# Minibinder edits against archaeal elongation factor 1-beta

Target sequence: MGEVVASIKLLPAEADLDLEKIKEAVVRSLPEGARIHRFDEEPIAFGLKALIAHVVMPETEEGFMEKVEEAVRKAEGVGEVEVLMVRRF

Starting binder sequence: QRRRFSDEEIEEILRRNRDEIRRAFRRILRGEAGYSRREQKRLIRLILRKVFGEPADLFDDPDFASRLARGFPSEEDQELARRAVDFARSIQ

Modelled complex:
């Protein structure tokens, strides 16, 4: 059974939120079977950063990716979500 | 509802931040960074909050876009600033 990694860009909901707390909320939000491989940070302006969550999940169920995306979107402190790419892990 | 900032207060904030605001708006709106329209709107709102404070207060001033734009020296930058605020103000 193979795994895929989704690179999901997310923006904070508010300007002064602690990025580490957002990362924690994302980790807690993930459905069973998905895990964080790593986070990357992308600087934008005025100290604001985007996060890129690299989420690993099983390839076996097509609806699972949508479940992961929705969970990340609902995580506390997350304001905007976009899946950048999905590829075999 | 009262304006959140006087014209003098806007100019003071721009004196310190104009160049970084201009660069950020250009990068976000001209597509160089590949942001979606939803991302662009979110980022502009976050930047305005970071620089001016609560964005909801800013958008209560119907003239804020033009007042902000006047603080930029070129017509191109003025249009960019006006477009950024108008875009961030839109509900959808």
């Amino acid at each position: 059974m193979g795994e895929v990694v989704a690179s999901i860009k997310l923006l904070p909901a508010e300007a002064d939120l602690d990025l580490e707390k957002i990362k924690e909320a994302v980790v807690r939000s993930l459905p069973e079977g998905a895990r964080i491989h790593r986070f990357d940070e992308e600087p934008i302006a005025f100290g604001l950063k985007a996060l890129i969550a690299h989420v690993v999940m099983p390839e076996t169920e097509e609806g699972f990716m949508e479940k992961v995306e929705e969970a990340v979107r609902k995580a506390e402190g997350v304001g905007e979500v976009e899946v950048l790419m999905v590829r075999r892990f | 509802q009262r304006r959140r900032f006087s014209d003098e207060e806007i100019e003071e904030i721009l004196r310190r931040n104009r160049d970084e605001i201009r660069r950020a708006f250009r990068r976000i709106l001209r597509g160089e960074a590949g942001y979606s329209r939803r991302e662009q709107k979110r980022l502009i709102r976050l930047i305005l909050r970071k620089v001016f404070g609560e964005p909801a207060d800013l958008f209560d001033d119907p003239d804020f876009a033009s007042r902000l734009a006047r603080g930029f020296p070129s017509e191109e930058d003025q249009e960019l600033a006006r477009r950024a605020v108008d875009f961030a103000r839109s509900i959808q």

The target is elongation factor 1-beta from a Candidatus Bathyarchaeota archaeon, possibly one domain of it. Its site combines strands, carrying hydrophobic L11, I44 and L48 and charged K9, E42, E80 and E82, with loops at A13–D16 and F46. The 92-residue binder meets it through helices 1 and 2.

All structures and effects on binding here come from prediction, with no laboratory testing. Each mutant is built on and compared with the baseline, the best design so far. Edits always name binder residues.

## N17H/K50M

N17 in helix 1 rests against target F46, and K50 in helix 2 against target A15 and F46. The predicted interaction between the target and this mutant suffers.

H17 keeps its contact and M50 adds target L48, but binder I47 loses target A45. The extra hydrophobic contact seems insufficient, though neither edit can be singled out.

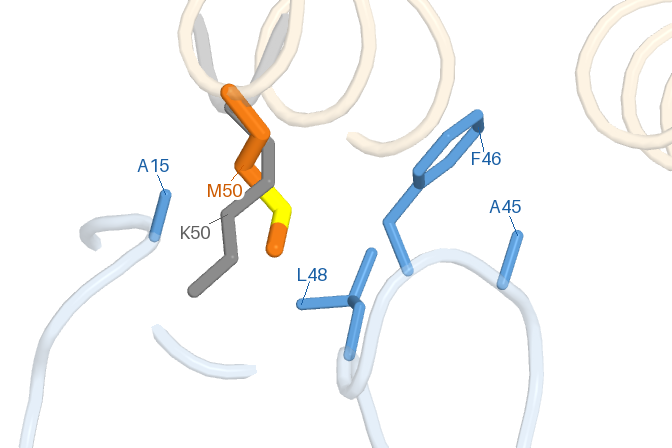
K50M near target A15, F46 and L48, with the old side chain gray, the new one orange and target residues blue. The close-ups each come from a single predicted structure, whose polar contacts are dashed; the description keeps to bonds found in a majority of the models.

## R42A/D63S

R42 in helix 2 lies against target L11, G79 and E80 and hydrogen-bonds to the A13 backbone. D63 in helix 4 has no lasting target contact. Under this mutant, interaction is predicted to be favoured, and both edits enter the baseline.

A42 only grazes target L11 and E80, and S63 stays off the interface. The contacts do not explain the gain, although removing a bulky side chain may let helix 2 settle more comfortably.

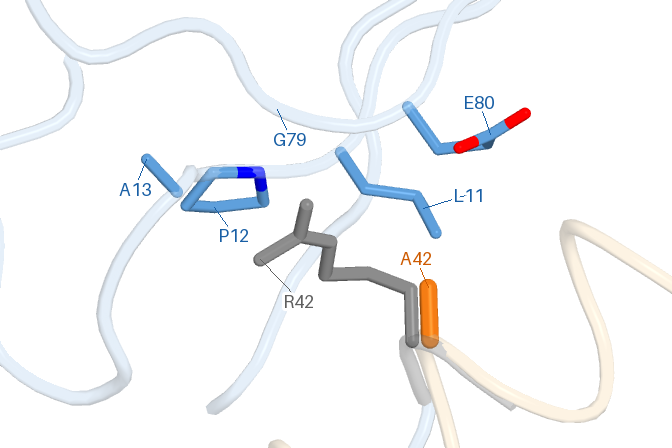
R42A near target L11, A13, G79 and E80.

## N17R/E39D

N17 touches target F46, while E39 in helix 2 forms a salt bridge with target K9 and sits beside E82. With these edits in place, the binder is expected to bind worse.

R17 still touches F46. The shorter D39 loses the bridge and lies near two target acids, E80 and E82, while binder E20 loses its hydrogen bond to the F46 backbone. Either loss could matter.

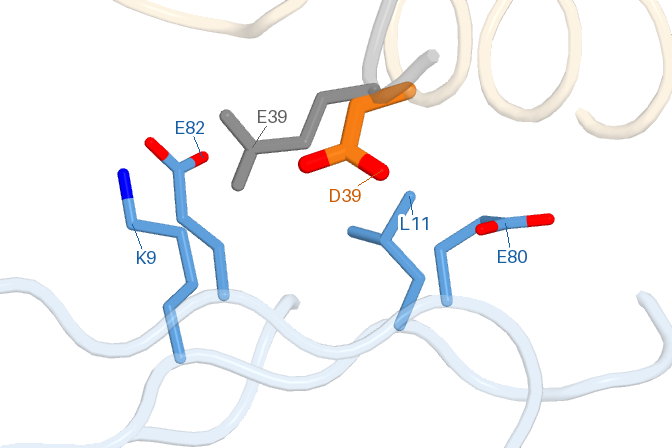
E39D near target K9, L11, E80 and E82.

## E20D/A42M

E20 in helix 1 leans on target F46 and hydrogen-bonds to its backbone, while A42 hardly reaches the target. The modelled interaction suffers.

M42 covers target L11, G79 and E80, much as arginine did. D20, one carbon shorter than glutamate, loses the hydrogen bond. The cost may come from that lost reach, from renewed bulk at 42, or both.

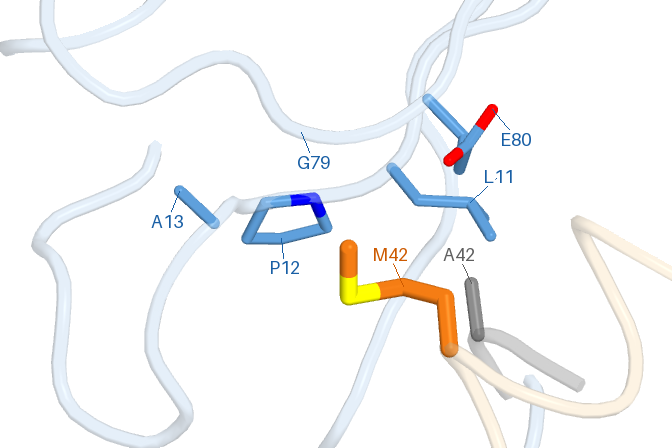
A42M near target L11, G79 and E80.

## A24S/K50Y

A24 in helix 1 brushes target A45. K50 touches target A15 and F46 and, in this baseline, pairs with D16. Interaction is predicted to be disfavoured.

S24 changes little. Y50 gains target L48 and a hydrogen bond to the F46 backbone but gives up the D16 bridge. Binder E54 also comes near target E14, so a less favourable charge balance may contribute.

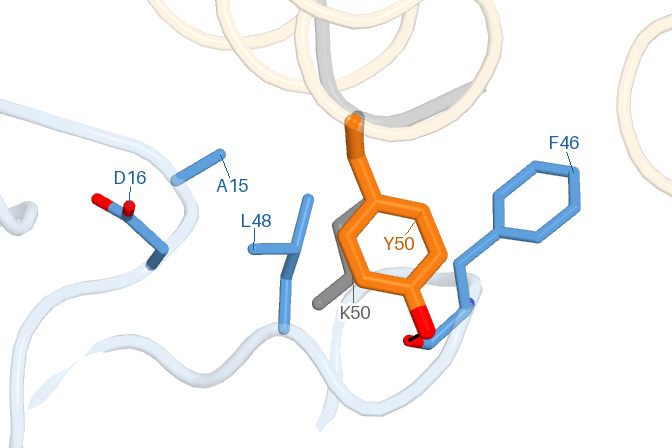
K50Y near target A15, D16, F46 and L48.

## L43R/R49Q

In helix 2, L43 sits on target L11 and I44, while R49 has no persistent contact in this baseline. With these edits, the binder is expected to bind better, and both are carried forward.

R43 keeps the hydrophobic contacts and adds a salt bridge to target E42, despite nearby K9. Q49 lies against target E14 and A15 and hydrogen-bonds to the A15 backbone. Binder L46 and I47 gain target P12 and I44, respectively. Both edits plausibly help by placing polar tips near suitable partners, but their shares are unknown.

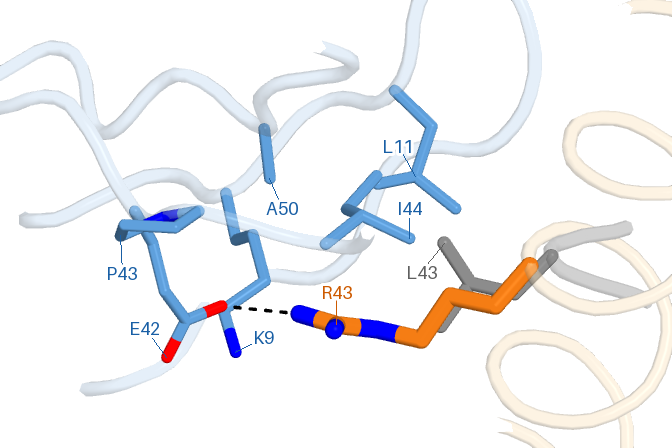
L43R near target K9, L11, E42 and I44.

## E20W/E39Q

E20 hydrogen-bonds to the target F46 backbone, and E39 pairs with target K9. The predicted interaction suffers severely.

The model cannot place this mutant with confidence, so no new contacts can be read. Tryptophan may crowd the F46 loop, and neutral glutamine cannot form a salt bridge.

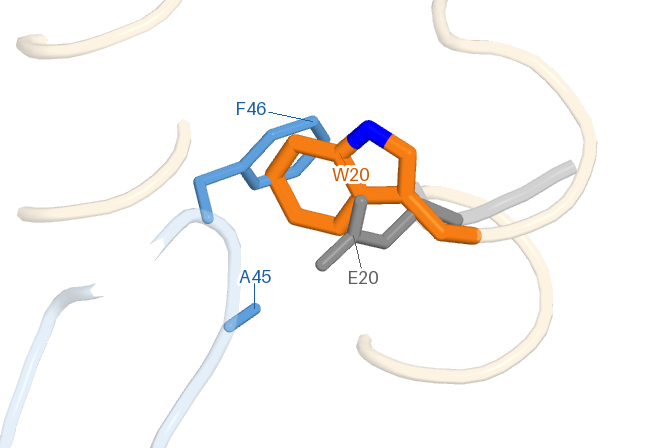
E20W near target A45 and F46, with the mutant laid onto the baseline's pose.

## E39K/K50H

E39 pairs with target K9 between the acidic E42 and E82. K50 touches target A15 and L48 and pairs with D16. Interaction is predicted to be strongly disfavoured.

K39 bridges to E82 instead of K9, and binder R43 loses its bridge to target E42. H50 touches F46 and L48 but leaves D16. One new ion pair apparently cannot replace the three lost.

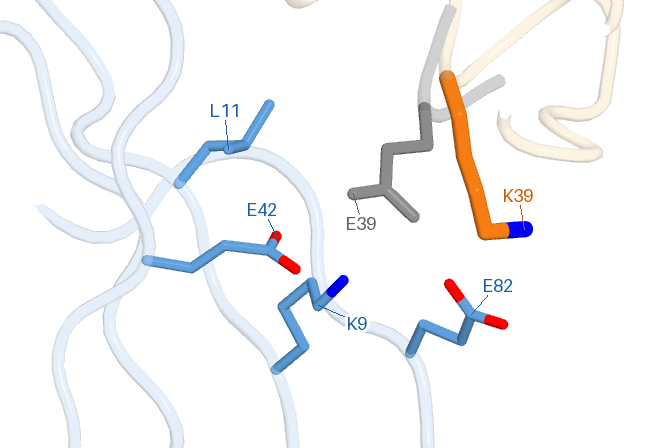
E39K near target K9, E42 and E82.

## E39A/L46Y

E39 holds the bridge to target K9, and L46 in helix 2 rests on target P12 and E14. With these edits, the binder is expected to bind much worse.

A39 loses the bridge. Y46 spreads onto target L11, A15, I44 and L48, while binder R43 loses I44. Binder Y35 gains hydrogen bonds to target K9 and E42. The added contacts may reflect a rearrangement that fails to repay the missing charge pair.

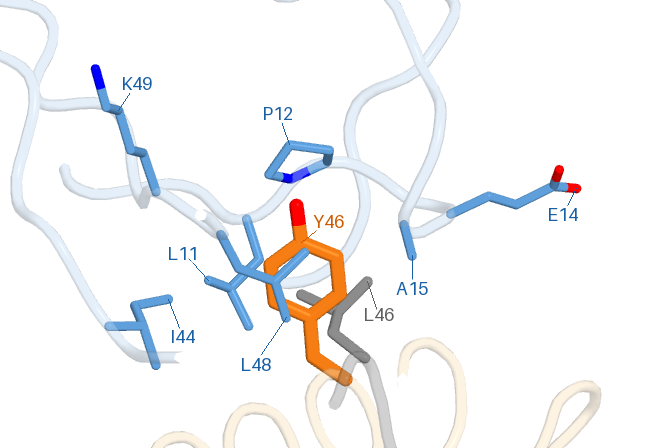
L46Y near target L11, P12, E14, A15, I44 and L48.

## E20L/I21L

Both helix 1 residues lie against target F46, and E20 also hydrogen-bonds to its backbone. The modelled interaction suffers badly.

No reliable pose emerges. Leucine at 20 cannot make the side-chain hydrogen bond, and at 21 it moves the branch point, possibly spoiling the fit to the ring.

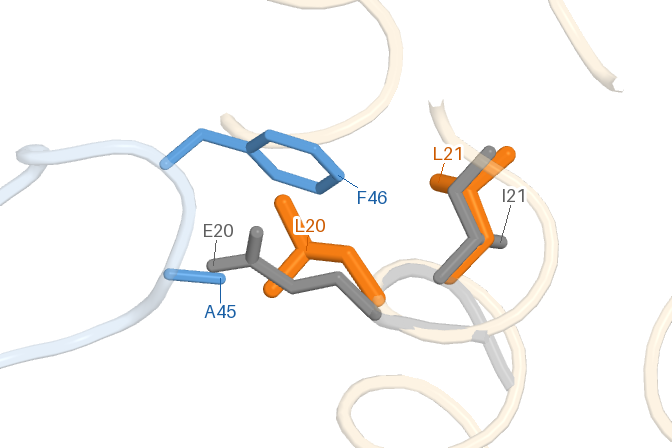
E20L/I21L near target A45 and F46, with the mutant laid onto the baseline's pose.

## A24S/K50R

A24 brushes target A45, while K50 touches target A15 and L48 and pairs with D16. Interaction is predicted to be essentially unaffected, and the baseline stays.

S24 remains peripheral. R50 trades the D16 bridge for hydrogen bonds to the target A15 and F46 backbones, which may compensate. This suggests that K50Y was the costlier edit in the earlier A24S mutant, although the baselines differ.

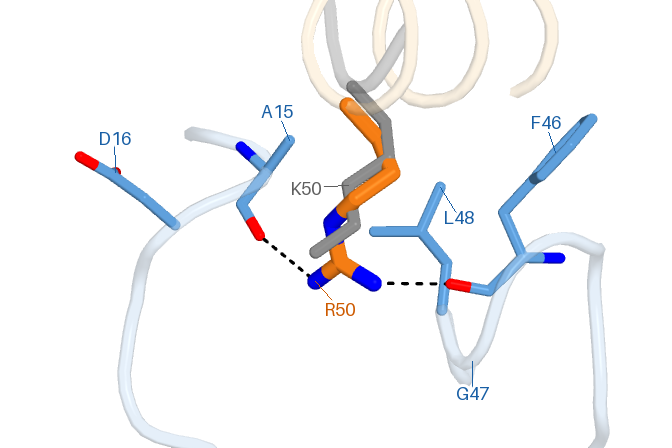
K50R near target A15, D16, F46 and L48.

## R27Y/V51Y

R27 in helix 1 hydrogen-bonds to the target I44 backbone, and V51 in helix 2 touches target F46. With these edits, the binder is expected to bind much worse.

Neither tyrosine keeps a stable target contact. Binder N17 and I21 also lose F46, and binder I47 loses target A45. The large rings probably disrupt the pocket that the two helices form around F46.

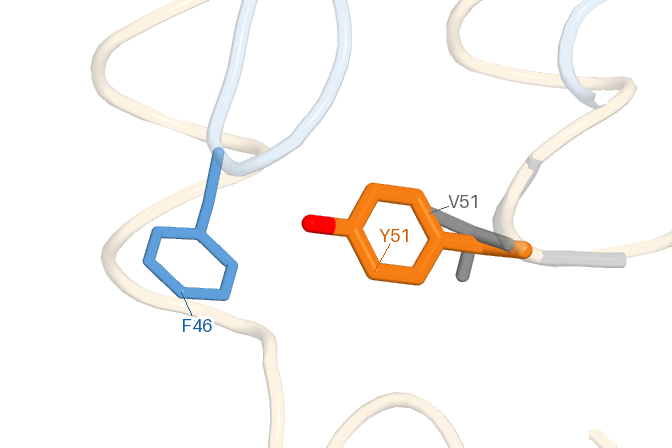
V51Y near target F46.

## S36A/L46G

S36, in a binder loop, grazes target E82, while L46 rests on target P12 and E14. The predicted interaction suffers greatly.

A36 is just as marginal. G46 only skims target A15 and L48, and binder Q49 loses target E14. Glycine is the likelier cause, since it removes a packing side chain and tends to destabilize helices.

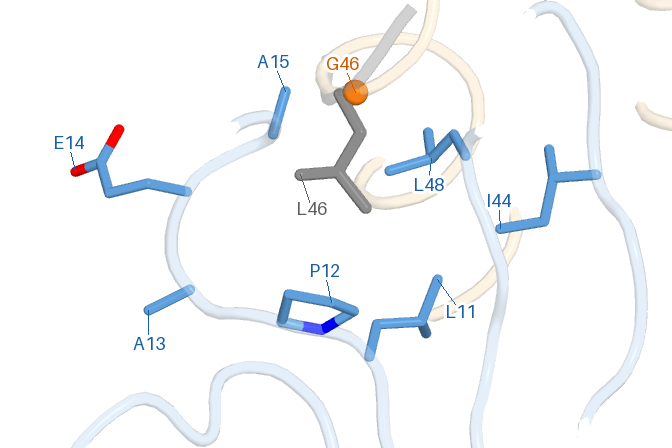
L46G near target P12, E14, A15 and L48.

## R43K/L46A

R43 covers target L11 and I44 and pairs with target E42, while L46 touches target P12 and E14. Interaction is predicted to be strongly disfavoured.

K43 keeps the bridge and I44 but loses L11, and A46 makes only faint contact with target A15 and L48. Alanine suits helices, so this result and the glycine mutant together point toward lost packing at 46, though neither isolates it.

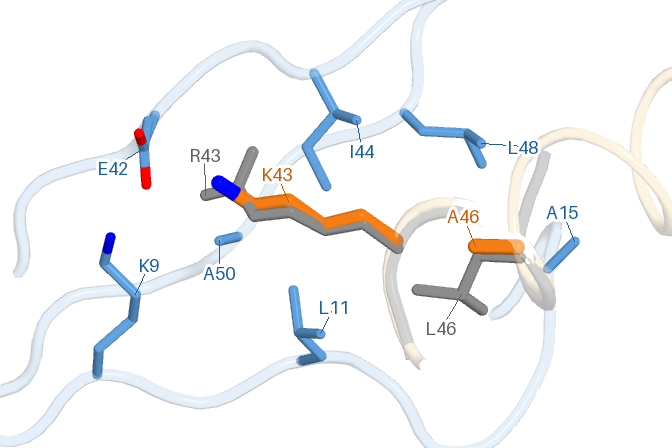
R43K/L46A near target L11, A15, E42, I44 and L48.

## R27I/E39R

R27 hydrogen-bonds to the target I44 backbone, and E39 pairs with target K9. With these edits, the binder is expected to bind worse.

I27 loses contact, and R39 turns to target E82, as lysine did. Binder R43 and I47 both lose target I44. The new bridge seems poor compensation for the two polar anchors removed.

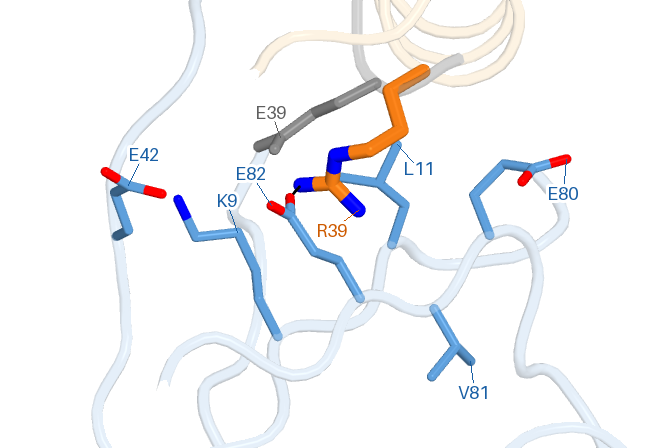
E39R near target K9, E42 and E82.

## R43I/L46M

R43 joins packing on target L11 and I44 with a bridge to target E42, and L46 touches target P12 and E14. The modelled interaction suffers.

I43 keeps the packing without the bridge, and M46 adds target A15 and L48. Binder E20 loses its hydrogen bond to target F46. Extra hydrophobic contact seemingly does not replace these polar links.

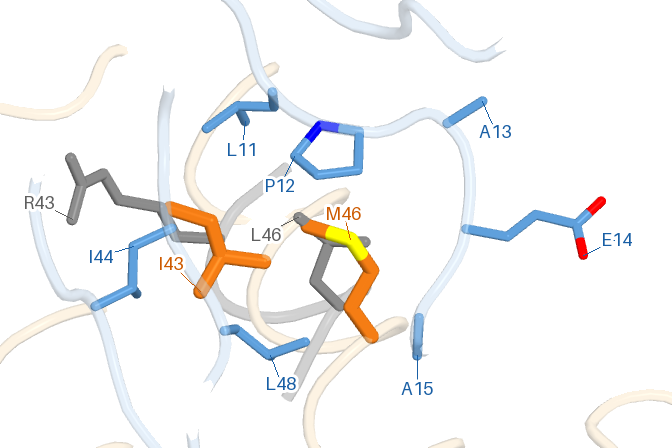
R43I/L46M near target L11, P12, E14, I44 and L48.

## E39D/K50W

E39 pairs with target K9, while K50 touches target A15 and L48 and pairs with D16. Interaction is predicted to be about the same, and the baseline stays.

Unlike in the earlier E39D mutant, D39 keeps the K9 bridge, which may explain why it is tolerated here. W50 gives up D16 but covers target A15, F46 and L48, and binder Y35 gains contacts with target K9 and E42.

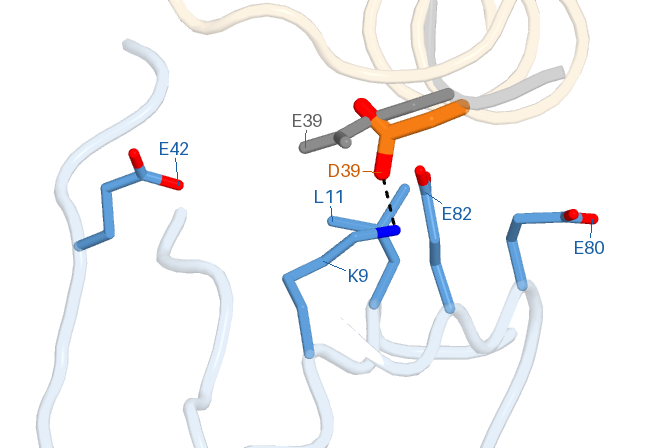
E39D near target K9, E42 and E82.

## The resulting design

The best design is R42A/L43R/R49Q/D63S. It is predicted to bind far better than the start, with a confidently modelled interface.

Final sequence: QRRRFSDEEIEEILRRNRDEIRRAFRRILRGEAGYSRREQKARIRLILQKVFGEPADLFDDPSFASRLARGFPSEEDQELARRAVDFARSIQ

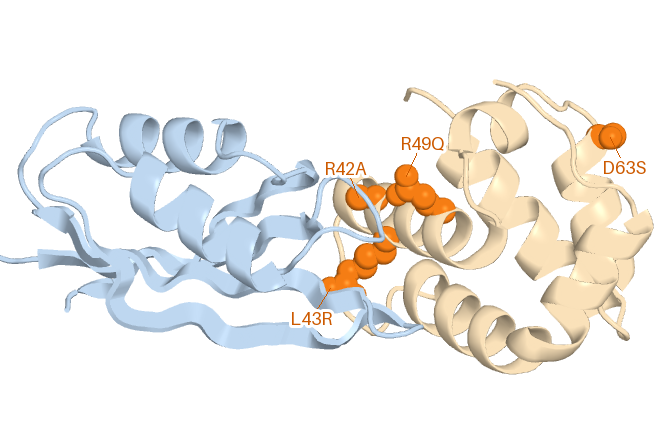
The final complex, with the target pale blue, the binder pale orange and side chains that differ from the start as orange spheres.

## What this target wants from a binder

The predictions favor a close pocket around target F46, built from binder N17, E20, I21, I47 and V51. Glutamate at 20 and arginine at 27 tie that pocket to the target backbone.

Along helix 2, they favor an acid at 39 that reaches target K9, a small residue at 42, and arginine at 43 to cover target L11 and I44 while pairing with E42. Binder R38 adds a bridge to target E80. Leucine at 46 and glutamine at 49 suit the target's P12–A15 stretch. Position 50 is more permissive: mutants with arginine or tryptophan match the lysine baseline, though those with methionine, tyrosine or histidine fall short.

Because every edit comes paired with another, these preferences are inferences. The predictions argue against neutralizing or reversing the charge at 39, shrinking 46, adding bulky rings at 20 or 51, and trading well-placed polar links for more hydrophobic contact.